# Nanobody substitutions against a Thermomonas MoaD/ThiS family protein

The target was a MoaD/ThiS family protein from Thermomonas.

Target sequence: MNITLQLFGRFRDFADAPELHLELPGVTTTAEFRAGFEAWARAHWPDAAIALLQASAIATDTTLLHPRTPLPADGRLALLPPVSGG

Starting nanobody, numbered sequentially along the chain: QVQLQESGGGLVQAGGSLRLSCAASGRIFSRNSMGWFRQAPGKEREFVAAVKWSDGSTYYADSVKGRFTISRDNAKNTVFLQMNSLKPEDTAVYYCAGTSDNTLGPHEQMYDYWGKGTQVTVSS

Modelled complex:
């Protein structure tokens, strides 16, 4: 499945662009996406980013996604770091 | 950096109205969005409304549609929230927020600039 992942906050520090374009075969749910993306991130991002990812939510531009929710058909996701106070 | 300052909060009776203002200092790019969030005691901060700076398009939380109107004044670098038909459930600290990109949406993480908040209290 082809995914466009929009990055926010500190995640923008780990990529050259505000979006990542990923192909993750066999991924249909948000939980499957998280697992596949985490494996990708362990290969491409520093350990600090992995800790941040584990504390982060997967969403569309309007809606937080439950782990069992099917991915949107357009493959457009947002990676939302935990909120900070400032 | 952009700094945001809210004003217009206060005490009002149920059914009443208030108008909040948010003055922005610094540069606002045409693609930025500005919005309002609120936080009641013991609850998570929730999205209220947002407006895209460039064309004035808006996005509202379901709980405020039809009662609240967000608007902006480009000449004054100011965003407004007109709150009508206020209910005790609207009692919260209201925060102004701004994005640094062209996103218009309800997620807090989309917003990079935040004000200090203004208290709105709606008595029954």
């Amino acid at each position: 499945m082809n995914i466009t992942l929009q990055l926010f906050g500190r995640f923008r520090d780990f990529a050259d662009a505000p979006e990542l374009h990923l192909e993750l075969p066999g991924v249909t749910t948000t939980a499957e996406f998280r697992a596949g993306f985490e494996a990708w991130a362990r290969a491409h991002w520093p350990d600090a980013a992995i800790a941040l990812l584990q504390a982060s939510a997967i969403a569309t531009d309007t809606t937080l996604l439950h782990p069992r929710t099917p991915l949107p058909a357009d493959g457009r996701l947002a990676l939302l770091p935990p909120v900070s106070g400032g | 950096q952009v700094q945001l300052q809210e004003s217009g909060g206060g005490l009002v009776q149920a059914g009443g109205s208030l108008r909040l203002s948010c003055a922005a200092s610094g540069r606002i790019f045409s693609r930025n969005s500005m919005g309002w969030f609120r936080q009641a005691p013991g609850k998570e901060r929730e999205f209220v409304a947002a407006v895209k700076w460039s064309d004035g398009s808006t996005y509202y939380a379901d709980s405020v549609k039809g009662r609240f109107t967000i608007s902006r004044d480009n000449a004054k670098n100011t965003v407004f929230l007109q709150m009508n038909s206020l209910k005790p459930e609207d009692t919260a600290v209201y925060y102004c927020a701004g994005t640094s990109d062209n996103t218009l949406g309800p997620h807090e993480q989309m917003y990079d600039y935040w004000g200090k908040g203004t208290q709105v209290t709606v008595s029954s």

All structures and binding outcomes described here were computed, not measured.

## 1. D101E/G105P

In the nanobody's CDR3, D101 formed a salt bridge with target R12, while G105 grazed target D61. The double mutant was expected to be a weaker binder than the starting design. It had no reliable pose. Glutamate keeps the charge but reaches farther, and proline restricts the backbone, so either could have disturbed the loop.

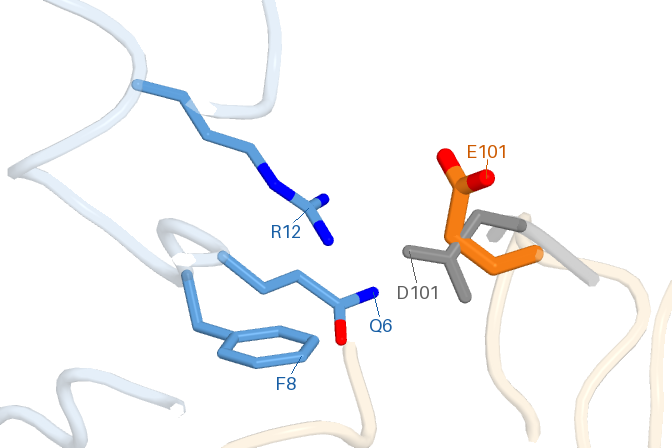
D101E overlaid on the earlier pose near target Q6, F8 and R12, with the old side chain gray, the new one orange and target residues blue. Here and below, any dashes link polar atoms that lie close in one sampled model; the text counts only contacts that most of the models share.

## 2. Q109H

CDR3 residue Q109 lay against target L80, P81 and V83 and hydrogen-bonded to the P81 backbone. With histidine here, the nanobody was expected to bind more weakly, and it could not be placed with confidence. A rigid ring probably could not reproduce the reach of glutamine's amide.

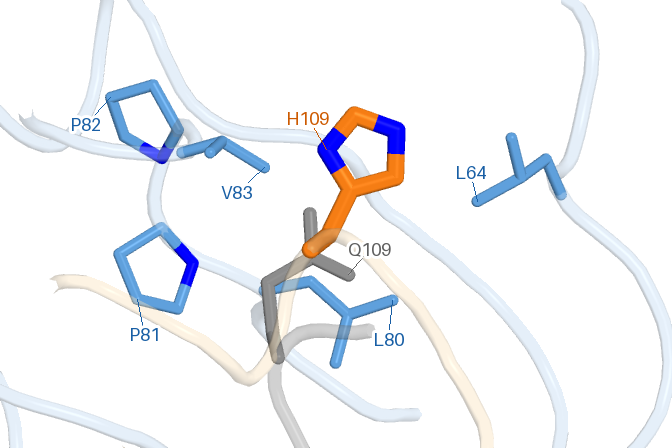
Q109H with target L80, P81 and V83.

## 3. E108F

Next door, E108 rested on target V83. This mutant was expected to bind about as well as the starting design, which remained the current lead. Phenylalanine kept the V83 contact, and nanobody H107 gained a hydrogen bond to the target's D61 backbone. Extra hydrophobic surface apparently offered little here.

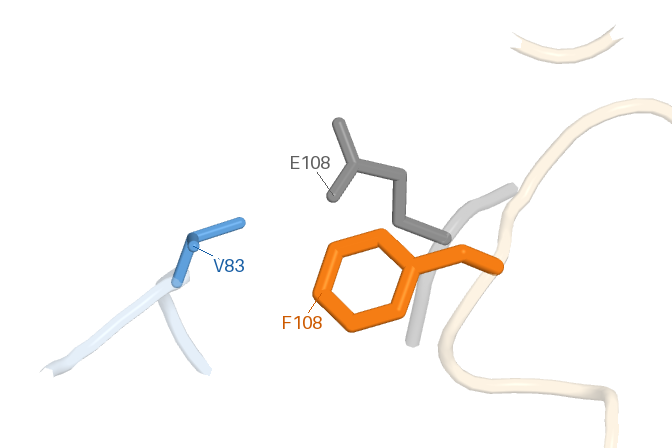
E108F beside target V83.

## 4. Q109D

Aspartate replaced the glutamine that contacted target L80, P81 and V83. The prediction was for a weaker binder, with no dependable pose. Aspartate is shorter and charged, and it lacks the amide donor that probably engaged the P81 carbonyl.

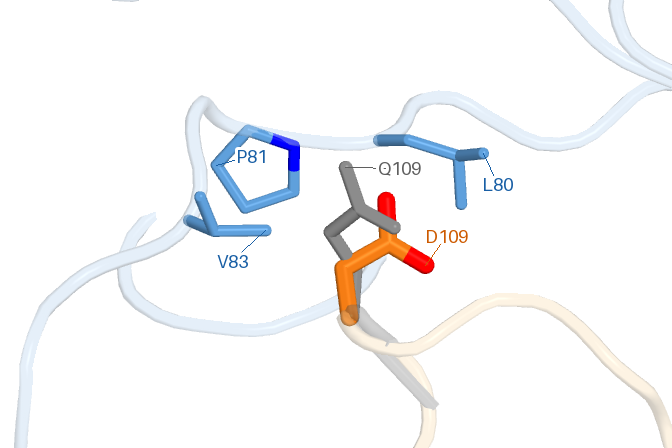
Q109D superimposed on the earlier pose, with target L80, P81 and V83.

## 5. H107F

H107 in CDR3 touched target A59, D61, T62, T63, L64 and L80, and hydrogen-bonded to the backbone of T60 and T63. The mutant was expected to be a stronger binder and became the current lead. Phenylalanine lost both hydrogen bonds and the D61 contact but kept the remaining packing. A nonpolar ring likely suited the alanine and leucines well enough to outweigh those losses.

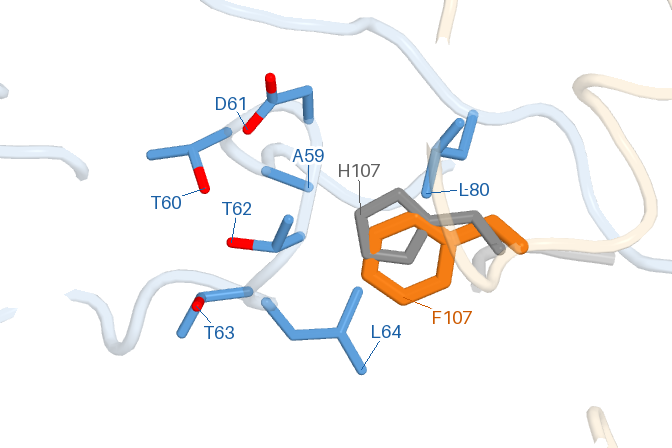
H107F among target A59, T60, D61, T62, T63, L64 and L80.

## 6. Q109E

With F107 in place, glutamate replaced Q109, the hydrogen-bond partner of target P81. A much weaker binder than the current lead was expected, and no convincing pose emerged. Because glutamate nearly matches glutamine in shape, the likely causes were the missing donor and a charge placed against a nonpolar patch.

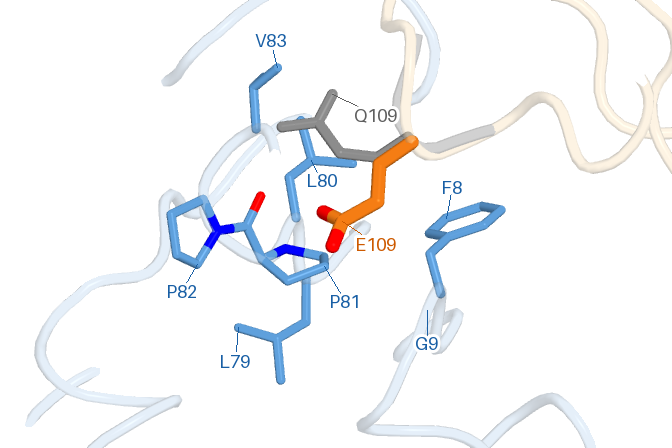
Q109E laid onto the earlier pose near target L80, P81, P82 and V83.

## 7. Y59S/S100L

Y59 in CDR2 leaned on target T62, and S100 in CDR3 only brushed target R12. Together, the substitutions were expected to weaken binding. S59 made no lasting contact, and L100 still hardly reached R12. Elsewhere in the nanobody, M110 picked up target L80, while T103 lost its hydrogen bond to target Q6. Losing the T62 and Q6 contacts may have been the cost, though the two substitutions could not be separated.

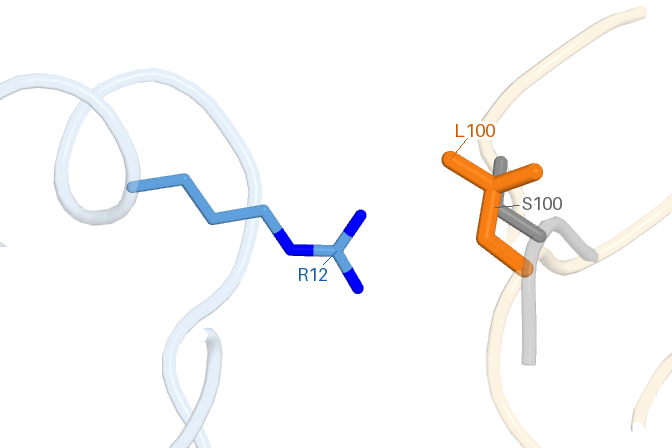
S100L near target R12.

## 8. T103L/E108K

Within CDR3, T103 hydrogen-bonded to target Q6, and E108 touched target V83. This pair was expected to give a weaker binder. L103 traded the hydrogen bond for packing against target F8, and K108 stayed on V83. Nanobody F107 and M110 added contacts with target D61 and L80, respectively. The lost bond was a plausible cause, but so was the charge reversal.

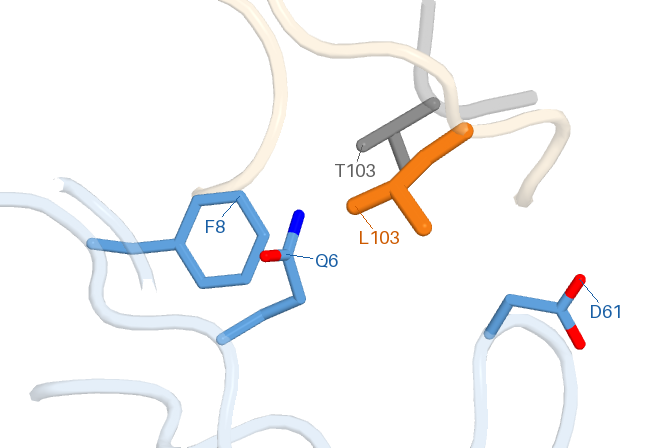
T103L with target Q6, F8 and D61.

## 9. D101Q/G105Q

Glutamine replaced both D101, the salt-bridge partner of target R12, and G105, which skimmed target D61. Binding was expected to be far weaker, and the model found no reliable placement. A neutral amide cannot form the salt bridge, although loss of the flexible glycine might also have mattered.

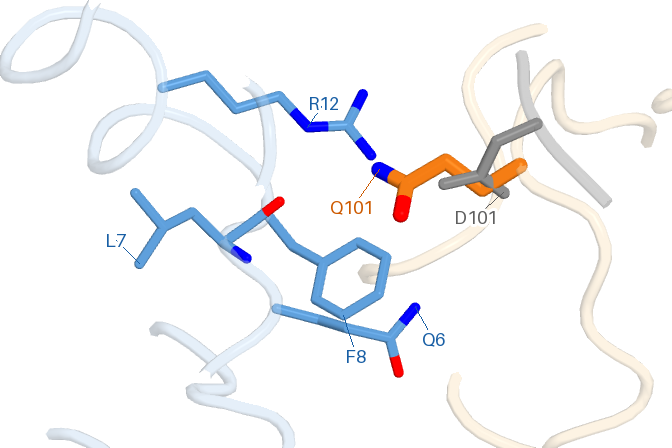
D101Q overlaid on the earlier pose beside target Q6, F8 and R12.

## 10. L104Q/F107L

CDR3 residue L104 made only glancing contact with target D61 and T62, whereas F107 sat against target A59, T62, T63, L64 and L80. The mutant was expected to be a much weaker binder. Its pose was uncertain. Leucine may have filled the site less well than a flat ring, but L104Q could have contributed.

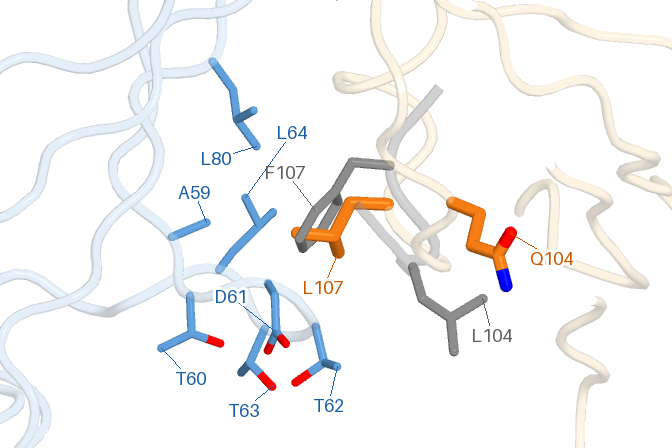
F107L and L104Q near target A59, D61, T62, T63, L64 and L80.

## 11. F107Y/Q109E

These substitutions changed the ring beside target L64 and L80 and the glutamine bonded to target P81. Here a far weaker binder was expected, without a trustworthy pose. Q109E alone had already caused a large predicted loss, so little could be concluded about tyrosine's added hydroxyl.

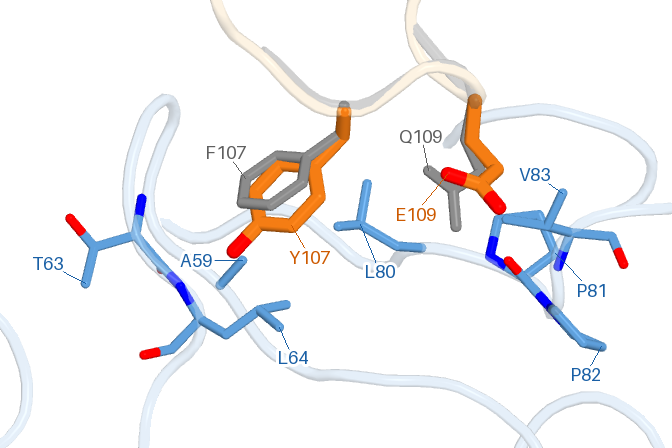
F107Y and Q109E superimposed on the earlier pose, with target A59, L64, L80, P81 and V83.

## 12. T103M/F107S

Methionine replaced T103, the partner of target Q6, and serine replaced the F107 ring beside target A59, L64 and L80. The nanobody was expected to bind much more weakly and had no well-defined pose. Methionine is a poor hydrogen-bond partner and serine offers little packing surface, so both contacts probably suffered.

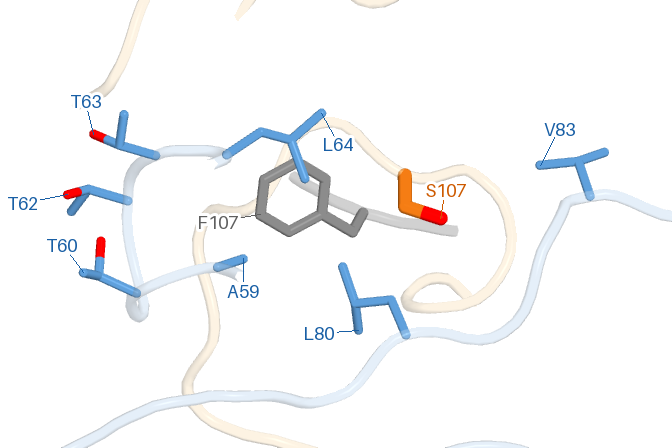
F107S with target A59, T62, T63, L64 and L80.

## 13. G105R/F107W

G105, at the edge of target D61, became arginine, and F107, against target T62, T63 and L64, became tryptophan. The expectation was a much weaker binder. No pose was dependable. Both substitutions added bulk and may have crowded the loop, but neither was tested alone.

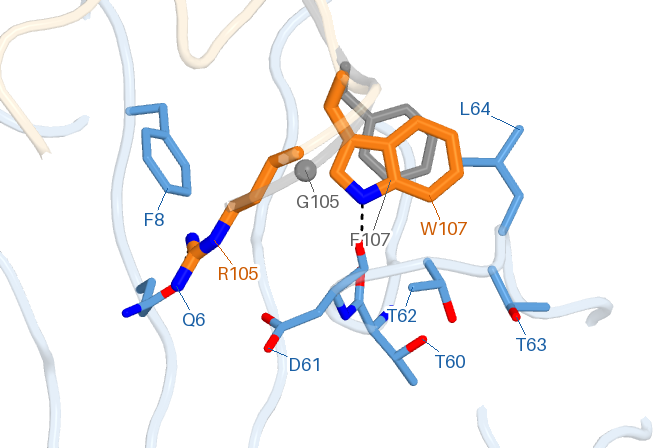
F107W and G105R near target D61, T62, T63 and L64.

## 14. T103N/P106V

T103 supplied the hydrogen bond to target Q6, while P106, also in CDR3, rested on target T62. This mutant was expected to be a stronger binder and took over as the current lead, with F107 retained.

N103 preserved the Q6 bond and also touched target D61. V106 stayed on T62 and formed a backbone-to-backbone hydrogen bond with D61, plausibly because valine has the backbone NH that proline lacks. Either substitution could have helped. Nanobody F107 and M110 also reached target D61 and L80, respectively, but those contacts had appeared in the less favorable T103L/E108K mutant too.

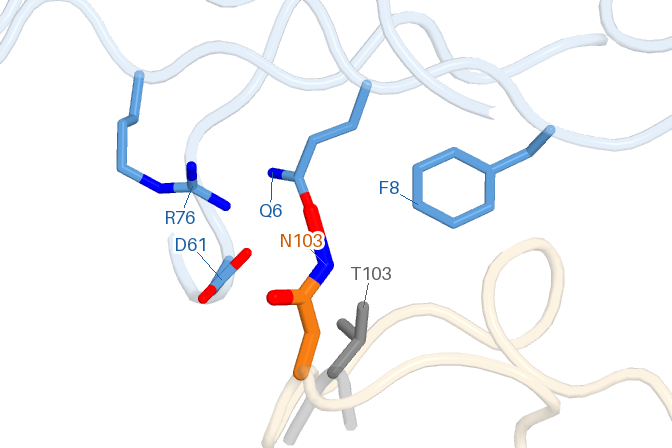
T103N with target Q6, F8, D61 and R76.

## 15. G105S/F107G

Serine replaced G105 beside target D61, and glycine replaced F107, which now touched target A59, D61, T62, T63, L64 and L80. Compared with the current lead, a far weaker binder was expected. It could not be positioned reliably. Removing such an extensively packed ring was the likeliest cause, though G105S may have added to it.

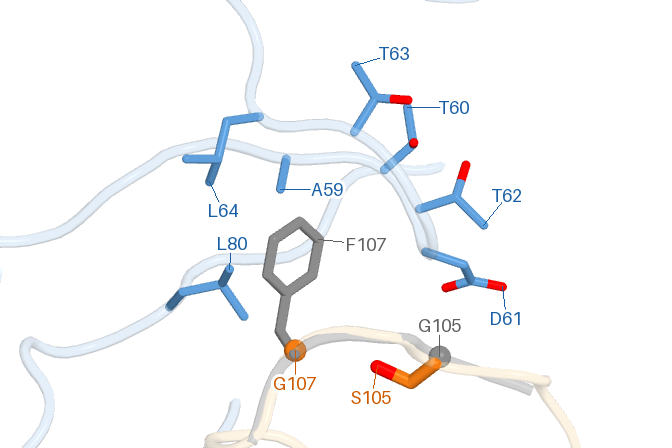
F107G and G105S laid onto the earlier pose near target A59, D61, T62, L64 and L80.

## 16. Y59R/T99N

Y59 in CDR2 lay against target T62, while T99 in CDR3 had no persistent target contact. The pair was expected to make a stronger binder and became the current lead. R59 kept the T62 contact and N99 remained uninvolved, so the contacts did not explain the gain or show which substitution produced it.

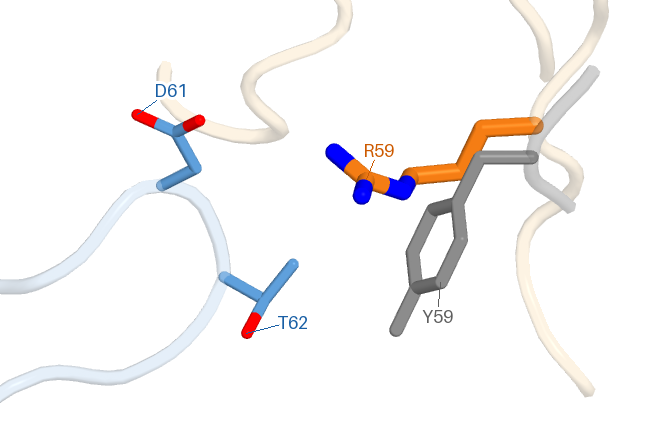
Y59R beside target D61 and T62.

## What the predictions favored

The best design carried Y59R/T99N/T103N/P106V/H107F. It was expected to be a much stronger binder than the starting nanobody, with moderate confidence in the modelled interface.

Final sequence: QVQLQESGGGLVQAGGSLRLSCAASGRIFSRNSMGWFRQAPGKEREFVAAVKWSDGSTRYADSVKGRFTISRDNAKNTVFLQMNSLKPEDTAVYYCAGNSDNNLGVFEQMYDYWGKGTQVTVSS

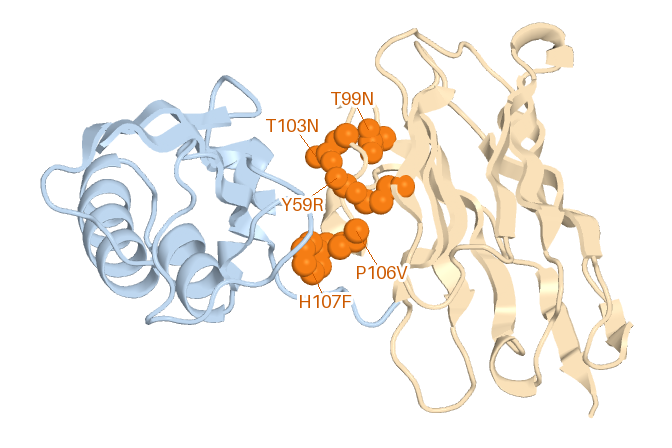
The final complex, with the target pale blue, the nanobody pale orange and the side chains changed from the start shown as orange spheres.

CDR3 carried most of the interface. The predictions favored phenylalanine at nanobody position 107, against target A59, L64, L80 and the D61–T63 loop, and glutamine at 109, bonded to the target's P81 backbone. The best design also kept D101 and D112 paired with target R12, and M110 against target F8, D61 and L80, although 110 and 112 were never varied.

A small polar residue at nanobody position 103, bonded to target Q6, appeared to be preferred, with asparagine favored alongside V106 and its backbone bond to target D61. At 59, a side chain large enough to reach target T62 seemed useful, while 108 accepted glutamate or phenylalanine.

The clearest substitutions to avoid were histidine and the acidic residues at 109. Replacing F107, D101 or G105 was also consistently unfavorable in the predictions, but those changes were only ever tested in pairs.